Researcher: A tryptophan sits in a loop of this site, offering a broad ring to pack against and an NH to hydrogen-bond with. It belongs to a DUF4174 domain-containing protein from Vibrio, and the binder is an 83-residue minibinder.

Target, possibly one domain of the protein: MRILIWVLSMTTMSVLASSKSDASFLHLSEMKWQYRILLIQDRHDYQQTLTNASAEIADRHLVWFLVSPSQVVSNLAGSVPEPLQQDVRQRLSDKPVVLIGKDGGTKMREERLSLPSIFSTIDSMPMRQAEMNSKLL

Starting binder: QLSKKQMIQMIIQQIMQNLRSLNKARVAFRNFRLKKQARKKEEKHDHDVVELERRFEKMMEKMEKFFQEMLQALEEELEKQDQ

Modelled complex:
């Protein structure tokens, strides 16, 4: 029992220390220049598709939001704050898949989620190409 | 030496870093404002914080616009290099 309490305490301290550098976002505008954003009206098993591509998503600084009538789920740590959920719902257009660039502009609007298409669009952007070439230098 | 394309890409990265830092400053100021509002209940003090917030946001918008215009010009130059 004491060993389990010590392990849980050590894990909690590590998580708190890790999350200190990533402030909780209250609005989509606070994520500009740090993240690209993918908004998805949740239909089928999109969450499994997204988690299966987590490395490719992270490499592109992409945060996704799956929106249903009852909840908004994301790859952000922790729960999505209510103001951010409202921003996400308001930003969704008449298309169920929306890609937002780091500049806050809509880059793509589609009927169905296609990660190969999303990644190809991101990889064609000058900011993305500068990111990739900077790592090589 | 670095090619012109590589130099432009490095400048783009620096501008993106500046824009990221600017937006992080906005978040930090929002956290400061929310903390101050929770402590103060007097209307007069709320007015002073609102005016400070307005000045801060106006300055942030001007700096963001300046950097975004530079970024757009550099991206157009990159497109010329790719032709």
């Amino acid at each position: 029992m004491r060993i389990l309490i010590w392990v849980l305490s050590m894990t909690t301290m590590s998580v708190l220390a890790s999350s200190k550098s990533d402030a909780s976002f209250l609005h989509l505008s606070e994520m500009k220049w740090q993240y690209r954003i993918l908004l998805i009206q949740d239909r089928h098993d999109y969450q499994q598709t997204l988690t299966n591509a987590s490395a490719e998503i992270a490499d592109r600084h992409l945060v996704w939001f799956l929106v249903s009538p009852s909840q908004v789920v994301s790859n952000l740590a922790g729960s999505v704050p209510e103001p951010l959920q409202q921003d996400v719902r308001q930003r969704l257009s008449d298309k169920p898949v929306v890609l937002i660039g780091k500049d806050g502009g809509t880059k793509m609007r589609e009927e169905r989620l296609s990660l190969p298409s999303i990644f190809s669009t991101i990889d064609s952007m000058p900011m993305r190409q500068a990111e990739m070439n900077s790592k090589l230098l | 030496q670095l090619s012109k394309k590589q130099m432009i890409q490095m400048i783009i990265q620096q501008i993106m870093q500046n824009l990221r830092s600017l937006n992080k400053a906005r978040v930090a100021f929002r956290n400061f404002r929310l903390k101050k509002q929770a402590r103060k209940k007097e209307e007069k003090h709320d007015h002073d914080v609102v005016e400070l917030e307005r000045r801060f946001e106006k300055m942030m918008e001007k700096m963001e616009k300046f950097f975004q215009e530079m970024l757009q010009a550099l991206e157009e130059e990159l497109e010329k290099q790719d032709q």

Modeller: That is the target's Trp33, and the site also includes a helix running from Pro126 to Ser134. All the structures and binding changes here are computed predictions, not measurements.

Researcher: What does V27N/R30E/E75K do? Binder Val27 packs on target Glu30, Arg30 forms a salt bridge with it while contacting Ser24 and Leu26, and Glu75 rests on target Pro126.

Modeller: It underperforms badly in silico, with no reliable placement on the target. Turning a salt bridge into facing acids probably hurts, though the other substitutions may contribute. The starting design remains the incumbent.

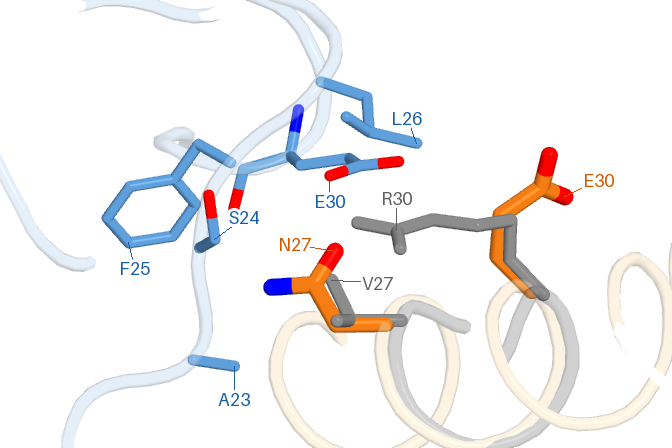
R30E and V27N near target Leu26 and Glu30, with old side chains gray, new ones orange and target residues blue. Each close-up shows one of several predicted models, with close polar atoms joined by dashes; a bond that most other predictions lack is treated as absent in the text.

Researcher: And Q9H/R30V/E75V? Besides Arg30 and Glu75, that replaces binder Gln9, which packs on target Ala130 and hydrogen-bonds to Asn133.

Modeller: This underperforms in silico, and the binder shifts. His9 adds target Gln129 but lacks the hydrogen bond, Val75 keeps Pro126, and Val30 holds nothing steadily. The missing salt bridge is a plausible cost.

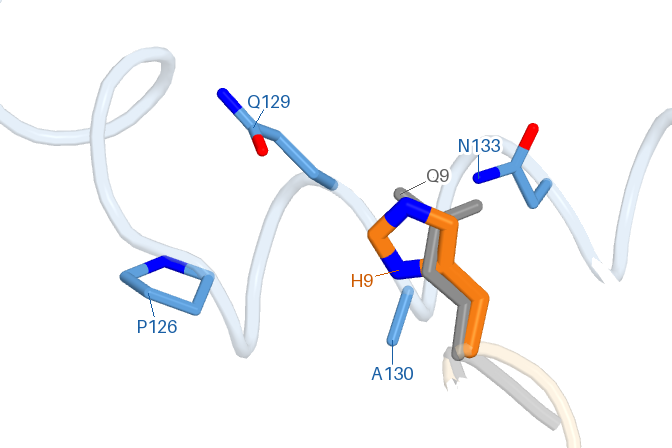
Q9H beside target Gln129, Ala130 and Asn133.

Researcher: How about Q9I/I12L/E75R? Binder Gln9 and Ile12 both lie on target Ala130, and Glu75 on Pro126.

Modeller: It underperforms heavily in silico, and its position is uncertain. As with E75K, a positive charge at binder position 75 accompanies that result, but neither design isolates it.

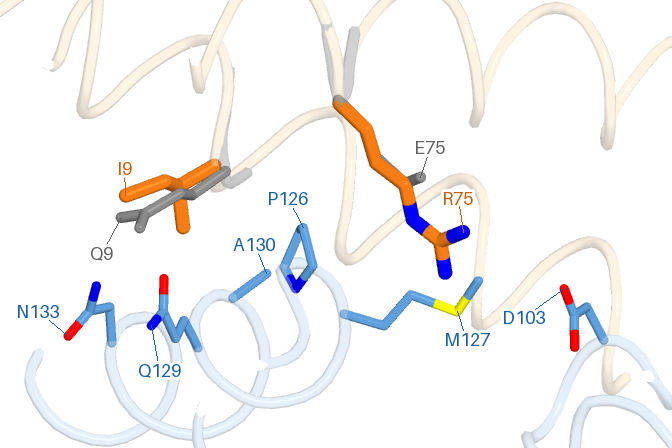
Q9I and E75R near target Pro126, Ala130 and Asn133.

Researcher: R20L/E64W/L71I changes binder residues that all contact target Trp33. Arg20 also touches Gln34 and lies near Lys102, while Glu64 pairs with Lys32. What happens?

Modeller: In silico it underperforms by far, without a dependable docking position. Removing polar anchors while reshaping the packing around the tryptophan may be too much together.

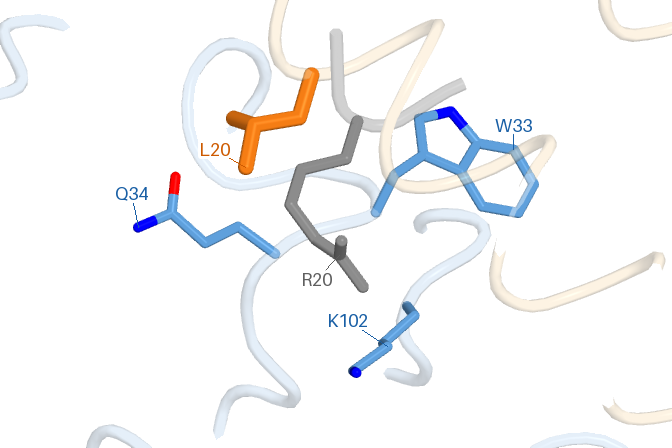
R20L near target Trp33, Gln34 and Lys102.

Researcher: What of Q9L/R20E/A25T? Binder Gln9 bonds to target Asn133, Arg20 bonds to the Trp33 backbone, and Ala25 has no stable contact.

Modeller: That outperforms the start in silico and becomes the incumbent. In a shifted pose, Leu9 covers target Gln129, Ala130 and Asn133, Glu20 packs on Trp33 and Gln34, and Thr25 grazes Ala17. Nonpolar packing on the helix and relief of repulsion from Lys102 could both help, but the credit can't be divided.

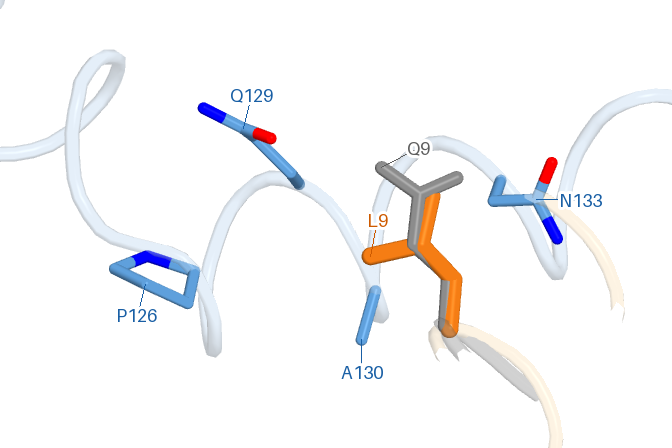
Q9L against target Gln129, Ala130 and Asn133.

Researcher: And Q13T alone, where binder Gln13 now packs on target Ser134?

Modeller: It draws level in silico, so the incumbent stays. Thr13 hydrogen-bonds to the backbone of target Ala130, apparently trading one modest contact for another.

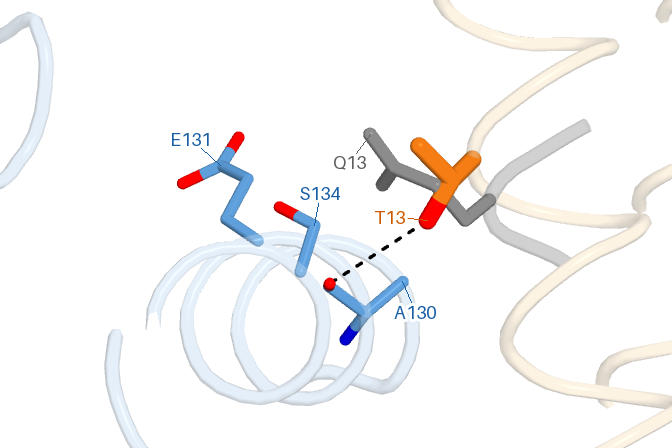
Q13T beside target Ala130, Glu131 and Ser134.

Researcher: What if Q13N replaces that same glutamine on target Ser134?

Modeller: Again there is no real change in silico. The shorter amide packs on target Ala130, suggesting that several polar side chains serve equally here.

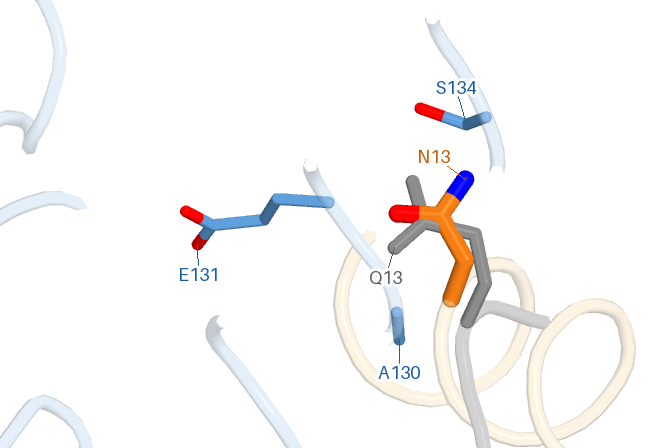
Q13N near target Ala130 and Ser134.

Researcher: Binder Met10 only brushes target Asn133. How does M10Y fare?

Modeller: It matches the incumbent in silico. Tyr10 reaches target Leu137, but the pose moves and binder Asn18 leaves target Met10, which may cancel any gain.

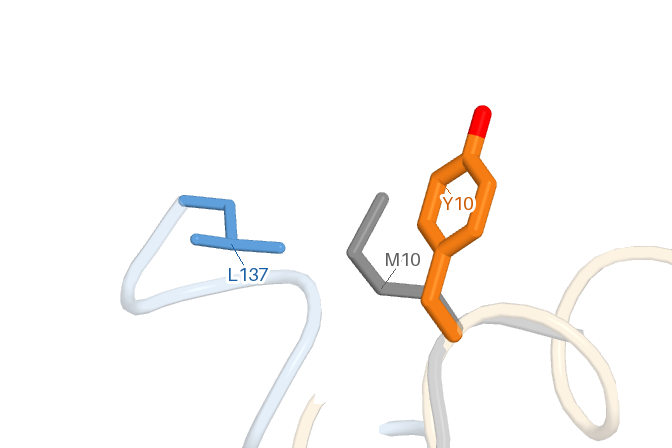
M10Y beside target Leu137.

Researcher: Take I15M/M16F/R30Y. Binder Ile15 grazes target Val7, Met16 packs on Met127 and Glu131, and Arg30 bridges to Glu30.

Modeller: The design underperforms sharply in silico. Met15 still only grazes Val7, Phe16 lies on Trp33 and Met127, and Tyr30 finds no lasting partner. The binder shifts, so the rigid phenylalanine may fit poorly, and the salt bridge is gone again.

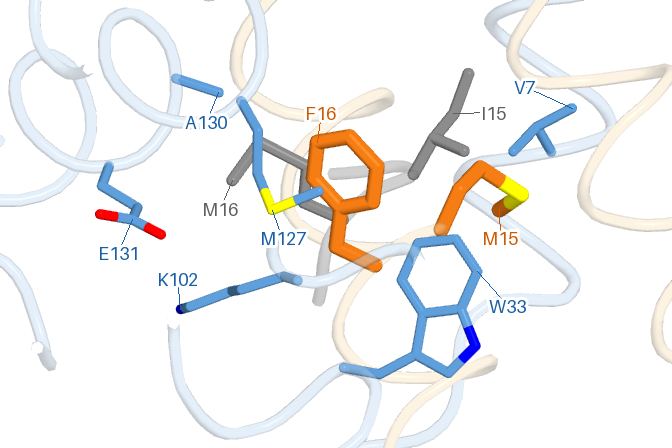
M16F and I15M near target Val7, Trp33 and Met127.

Researcher: What about E20I/N23L/L78N? Binder Glu20 touches target Trp33 and Gln34, and Leu78 touches Pro126. Asn23 packs on Trp33 and bonds to the backbone of Ser29, Glu30 and Lys32.

Modeller: It underperforms severely in silico, and no trustworthy complex emerges. Leucine and isoleucine side chains can't hydrogen-bond, so they may suit this polar loop poorly, though Asn78 could share the blame.

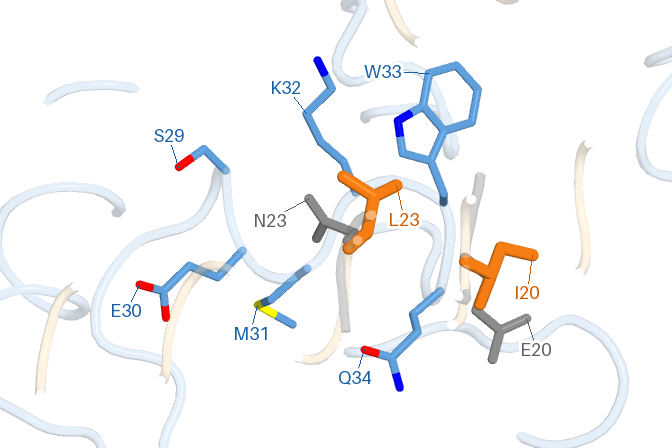
N23L and E20I along the target loop from Ser29 to Gln34.

Researcher: And N23S by itself, replacing that asparagine on the target's loop backbone and Trp33?

Modeller: This outperforms the incumbent in silico and takes its place. Ser23 keeps the backbone bonds to target Glu30 and Lys32, and both packs on and hydrogen-bonds to Gln34. Binder Val27 also gains target Phe25. The small hydroxyl probably lets the helix settle more snugly against the loop.

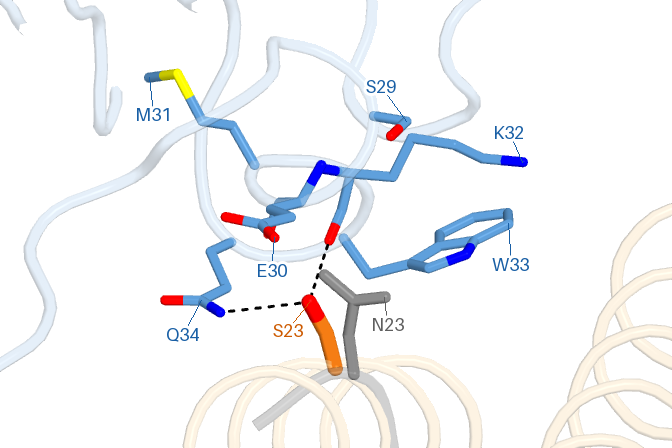
N23S beside target Glu30, Lys32 and Gln34.

Researcher: How does E64D/Q68P/L78F compare? Binder Glu64 bonds to target Lys32 and Trp33, Gln68 packs on Trp33, and Leu78 on Pro126.

Modeller: It underperforms in silico. Pro68 keeps Trp33 and Phe78 adds Gln129, but Asp64 hardly reaches Lys32 or Trp33. The acid is probably too short, and proline may strain the binder's second helix.

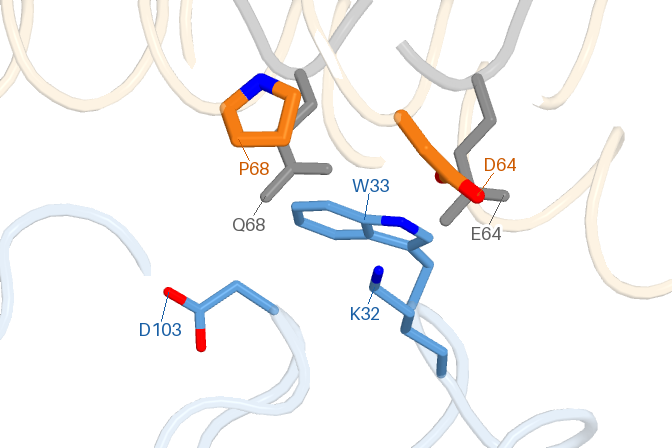
E64D and Q68P near target Lys32 and Trp33.

Researcher: Binder Gln17 makes no consistent contact. What does Q17K do?

Modeller: The result is a tie in silico. Lys17 also stays clear of the target, which likely explains the indifference.

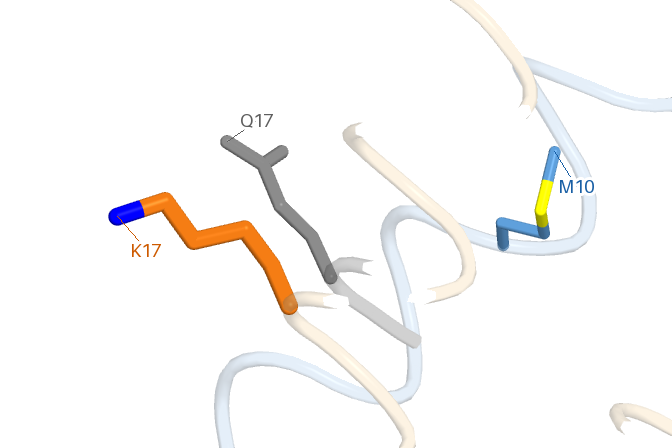
Q17K with target Met10.

Researcher: Consider M10I/N18H/S23Y. Binder Met10 now packs on target Leu137, Asn18 on target Met10, and Ser23 bonds to Glu30, Lys32 and Gln34.

Modeller: In silico it is on a par with the incumbent, which stays. Ile10 keeps Leu137, His18 just skims target Met10, and Tyr23 packs on Glu30, Lys32 and Trp33. Aromatic packing may make up for serine's hydrogen bonds, so position 23 apparently needn't be small.

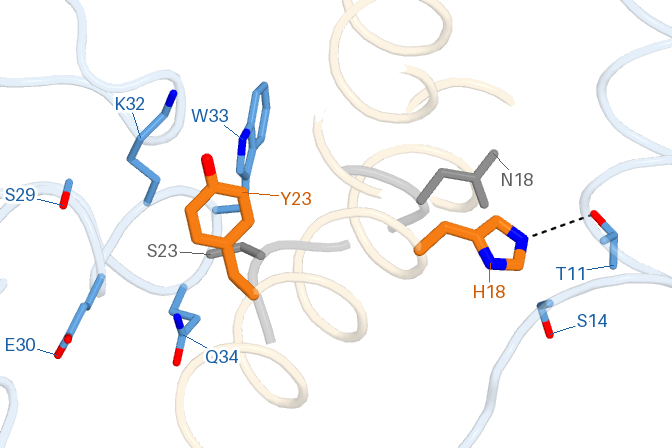
S23Y and N18H near target Ser14, Glu30, Lys32 and Trp33.

Researcher: And L9A/N18D/E75D? Binder Leu9 spans target Gln129, Ala130 and Asn133, Asn18 meets target Met10, and Glu75 meets Pro126.

Modeller: That underperforms by a wide margin in silico. Ala9 retains only Ala130, Asp18 grazes target Met10 and Met13, and Asp75 keeps Pro126. Binder Leu71 and Leu78 also lose target Met127 and Pro126, so thinner packing along that helix is a likely cause.

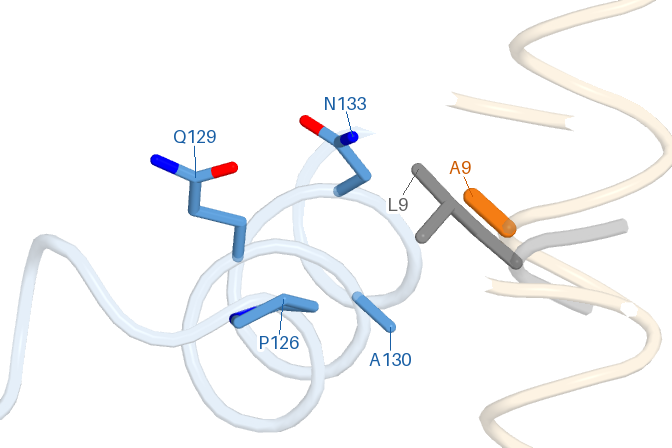
L9A facing target Gln129, Ala130 and Asn133.

Researcher: What happens with L9E/L19R/L71T? Binder Leu9 lies on the target helix, Leu19 on Trp33, and Leu71 on Trp33 and Met127.

Modeller: In silico it greatly underperforms. Glu9 bonds to Asn133 and Arg19 still touches Trp33, but Thr71 scarcely meets Met127, and binder Glu64 loses its salt bridge. Polar replacements probably undo the nonpolar shelter around the tryptophan.

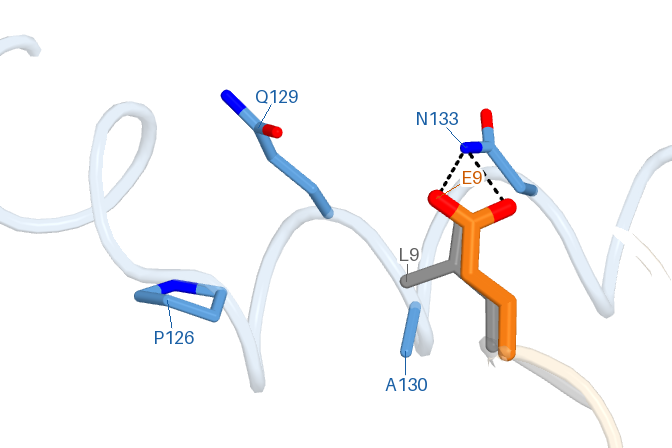
L9E near target Ala130 and Asn133.

Researcher: And L78V, at the binder leucine resting on target Pro126?

Modeller: It holds even in silico and isn't carried forward. Val78 keeps Pro126, while binder Lys5 and Asp82 gain bonds to target Gln129. A smaller nonpolar group seems sufficient.

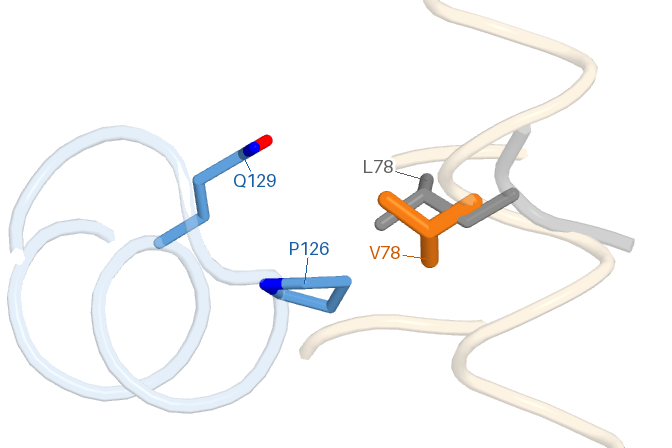
L78V beside target Pro126 and Gln129.

Researcher: Binder Glu20 packs on target Gln34. How does E20H do?

Modeller: That substitution alone underperforms drastically in silico. His20 keeps Gln34 and adds target Phe25, so the contacts don't explain it. Losing negative charge near the target's lysines is one possibility.

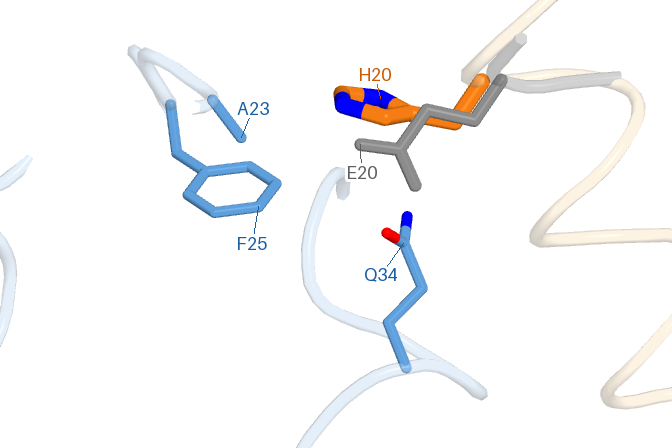
E20H near target Phe25 and Gln34.

Researcher: What about L9M/N18H/E64T? Binder Leu9 covers target Gln129, Ala130 and Asn133, Asn18 touches target Met10, and Glu64 holds Lys32 and Trp33.

Modeller: It underperforms in silico. Met9 keeps leucine's partners, and His18 adds target Thr11 and a bond to Ser14, but Thr64 only brushes Trp33. As with aspartate, the lost link to Lys32 is a likely cost.

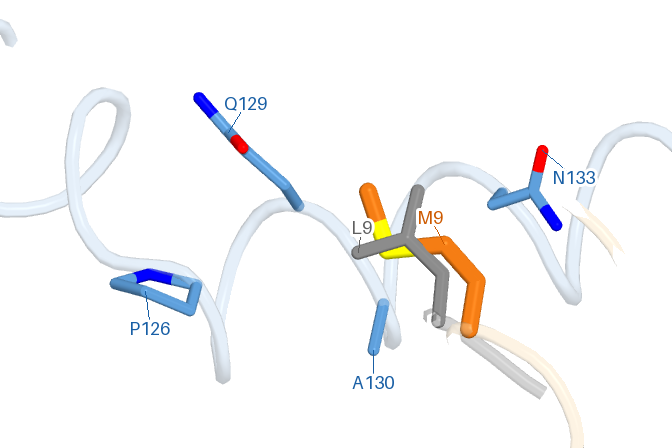
L9M against target Gln129, Ala130 and Asn133.

Researcher: Which design is best overall?

Modeller: The one carrying Q9L/R20E/N23S/A25T. It far outperforms the start in silico, with a confidently predicted interface.

Its sequence is: QLSKKQMILMIIQQIMQNLESLSKTRVAFRNFRLKKQARKKEEKHDHDVVELERRFEKMMEKMEKFFQEMLQALEEELEKQDQ

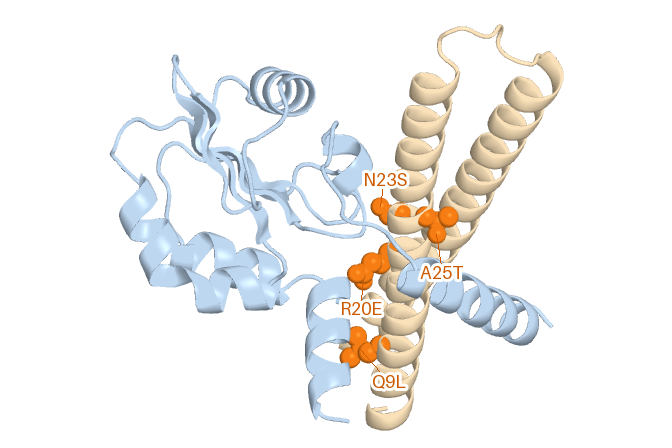
The final complex, with the target pale blue, the binder pale orange and side chains that differ from the start as orange spheres.

Researcher: So what does this target want from a binder?

Modeller: The predictions favor surrounding target Trp33 with binder Leu19, Gln68 and Leu71, plus a Glu64 long enough to reach both its ring and Lys32. They favor Arg30 opposite target Glu30, and leucine at binder position 9, which joins Ile12 and Met16 on the target helix. These preferences are inferred from combined substitutions or retained contacts.

The clearest evidence lies along the target loop, where the predictions prefer serine to asparagine at binder position 23 and strongly prefer glutamate to histidine at 20. Binder positions 10, 13, 17 and 78 tolerate the single substitutions tried.

The predictions caution against removing either salt bridge, making the leucines around Trp33 polar, shrinking Leu9, placing aliphatic side chains at 20 and 23, or putting positive charge at 75, although each of those comes bundled with other changes.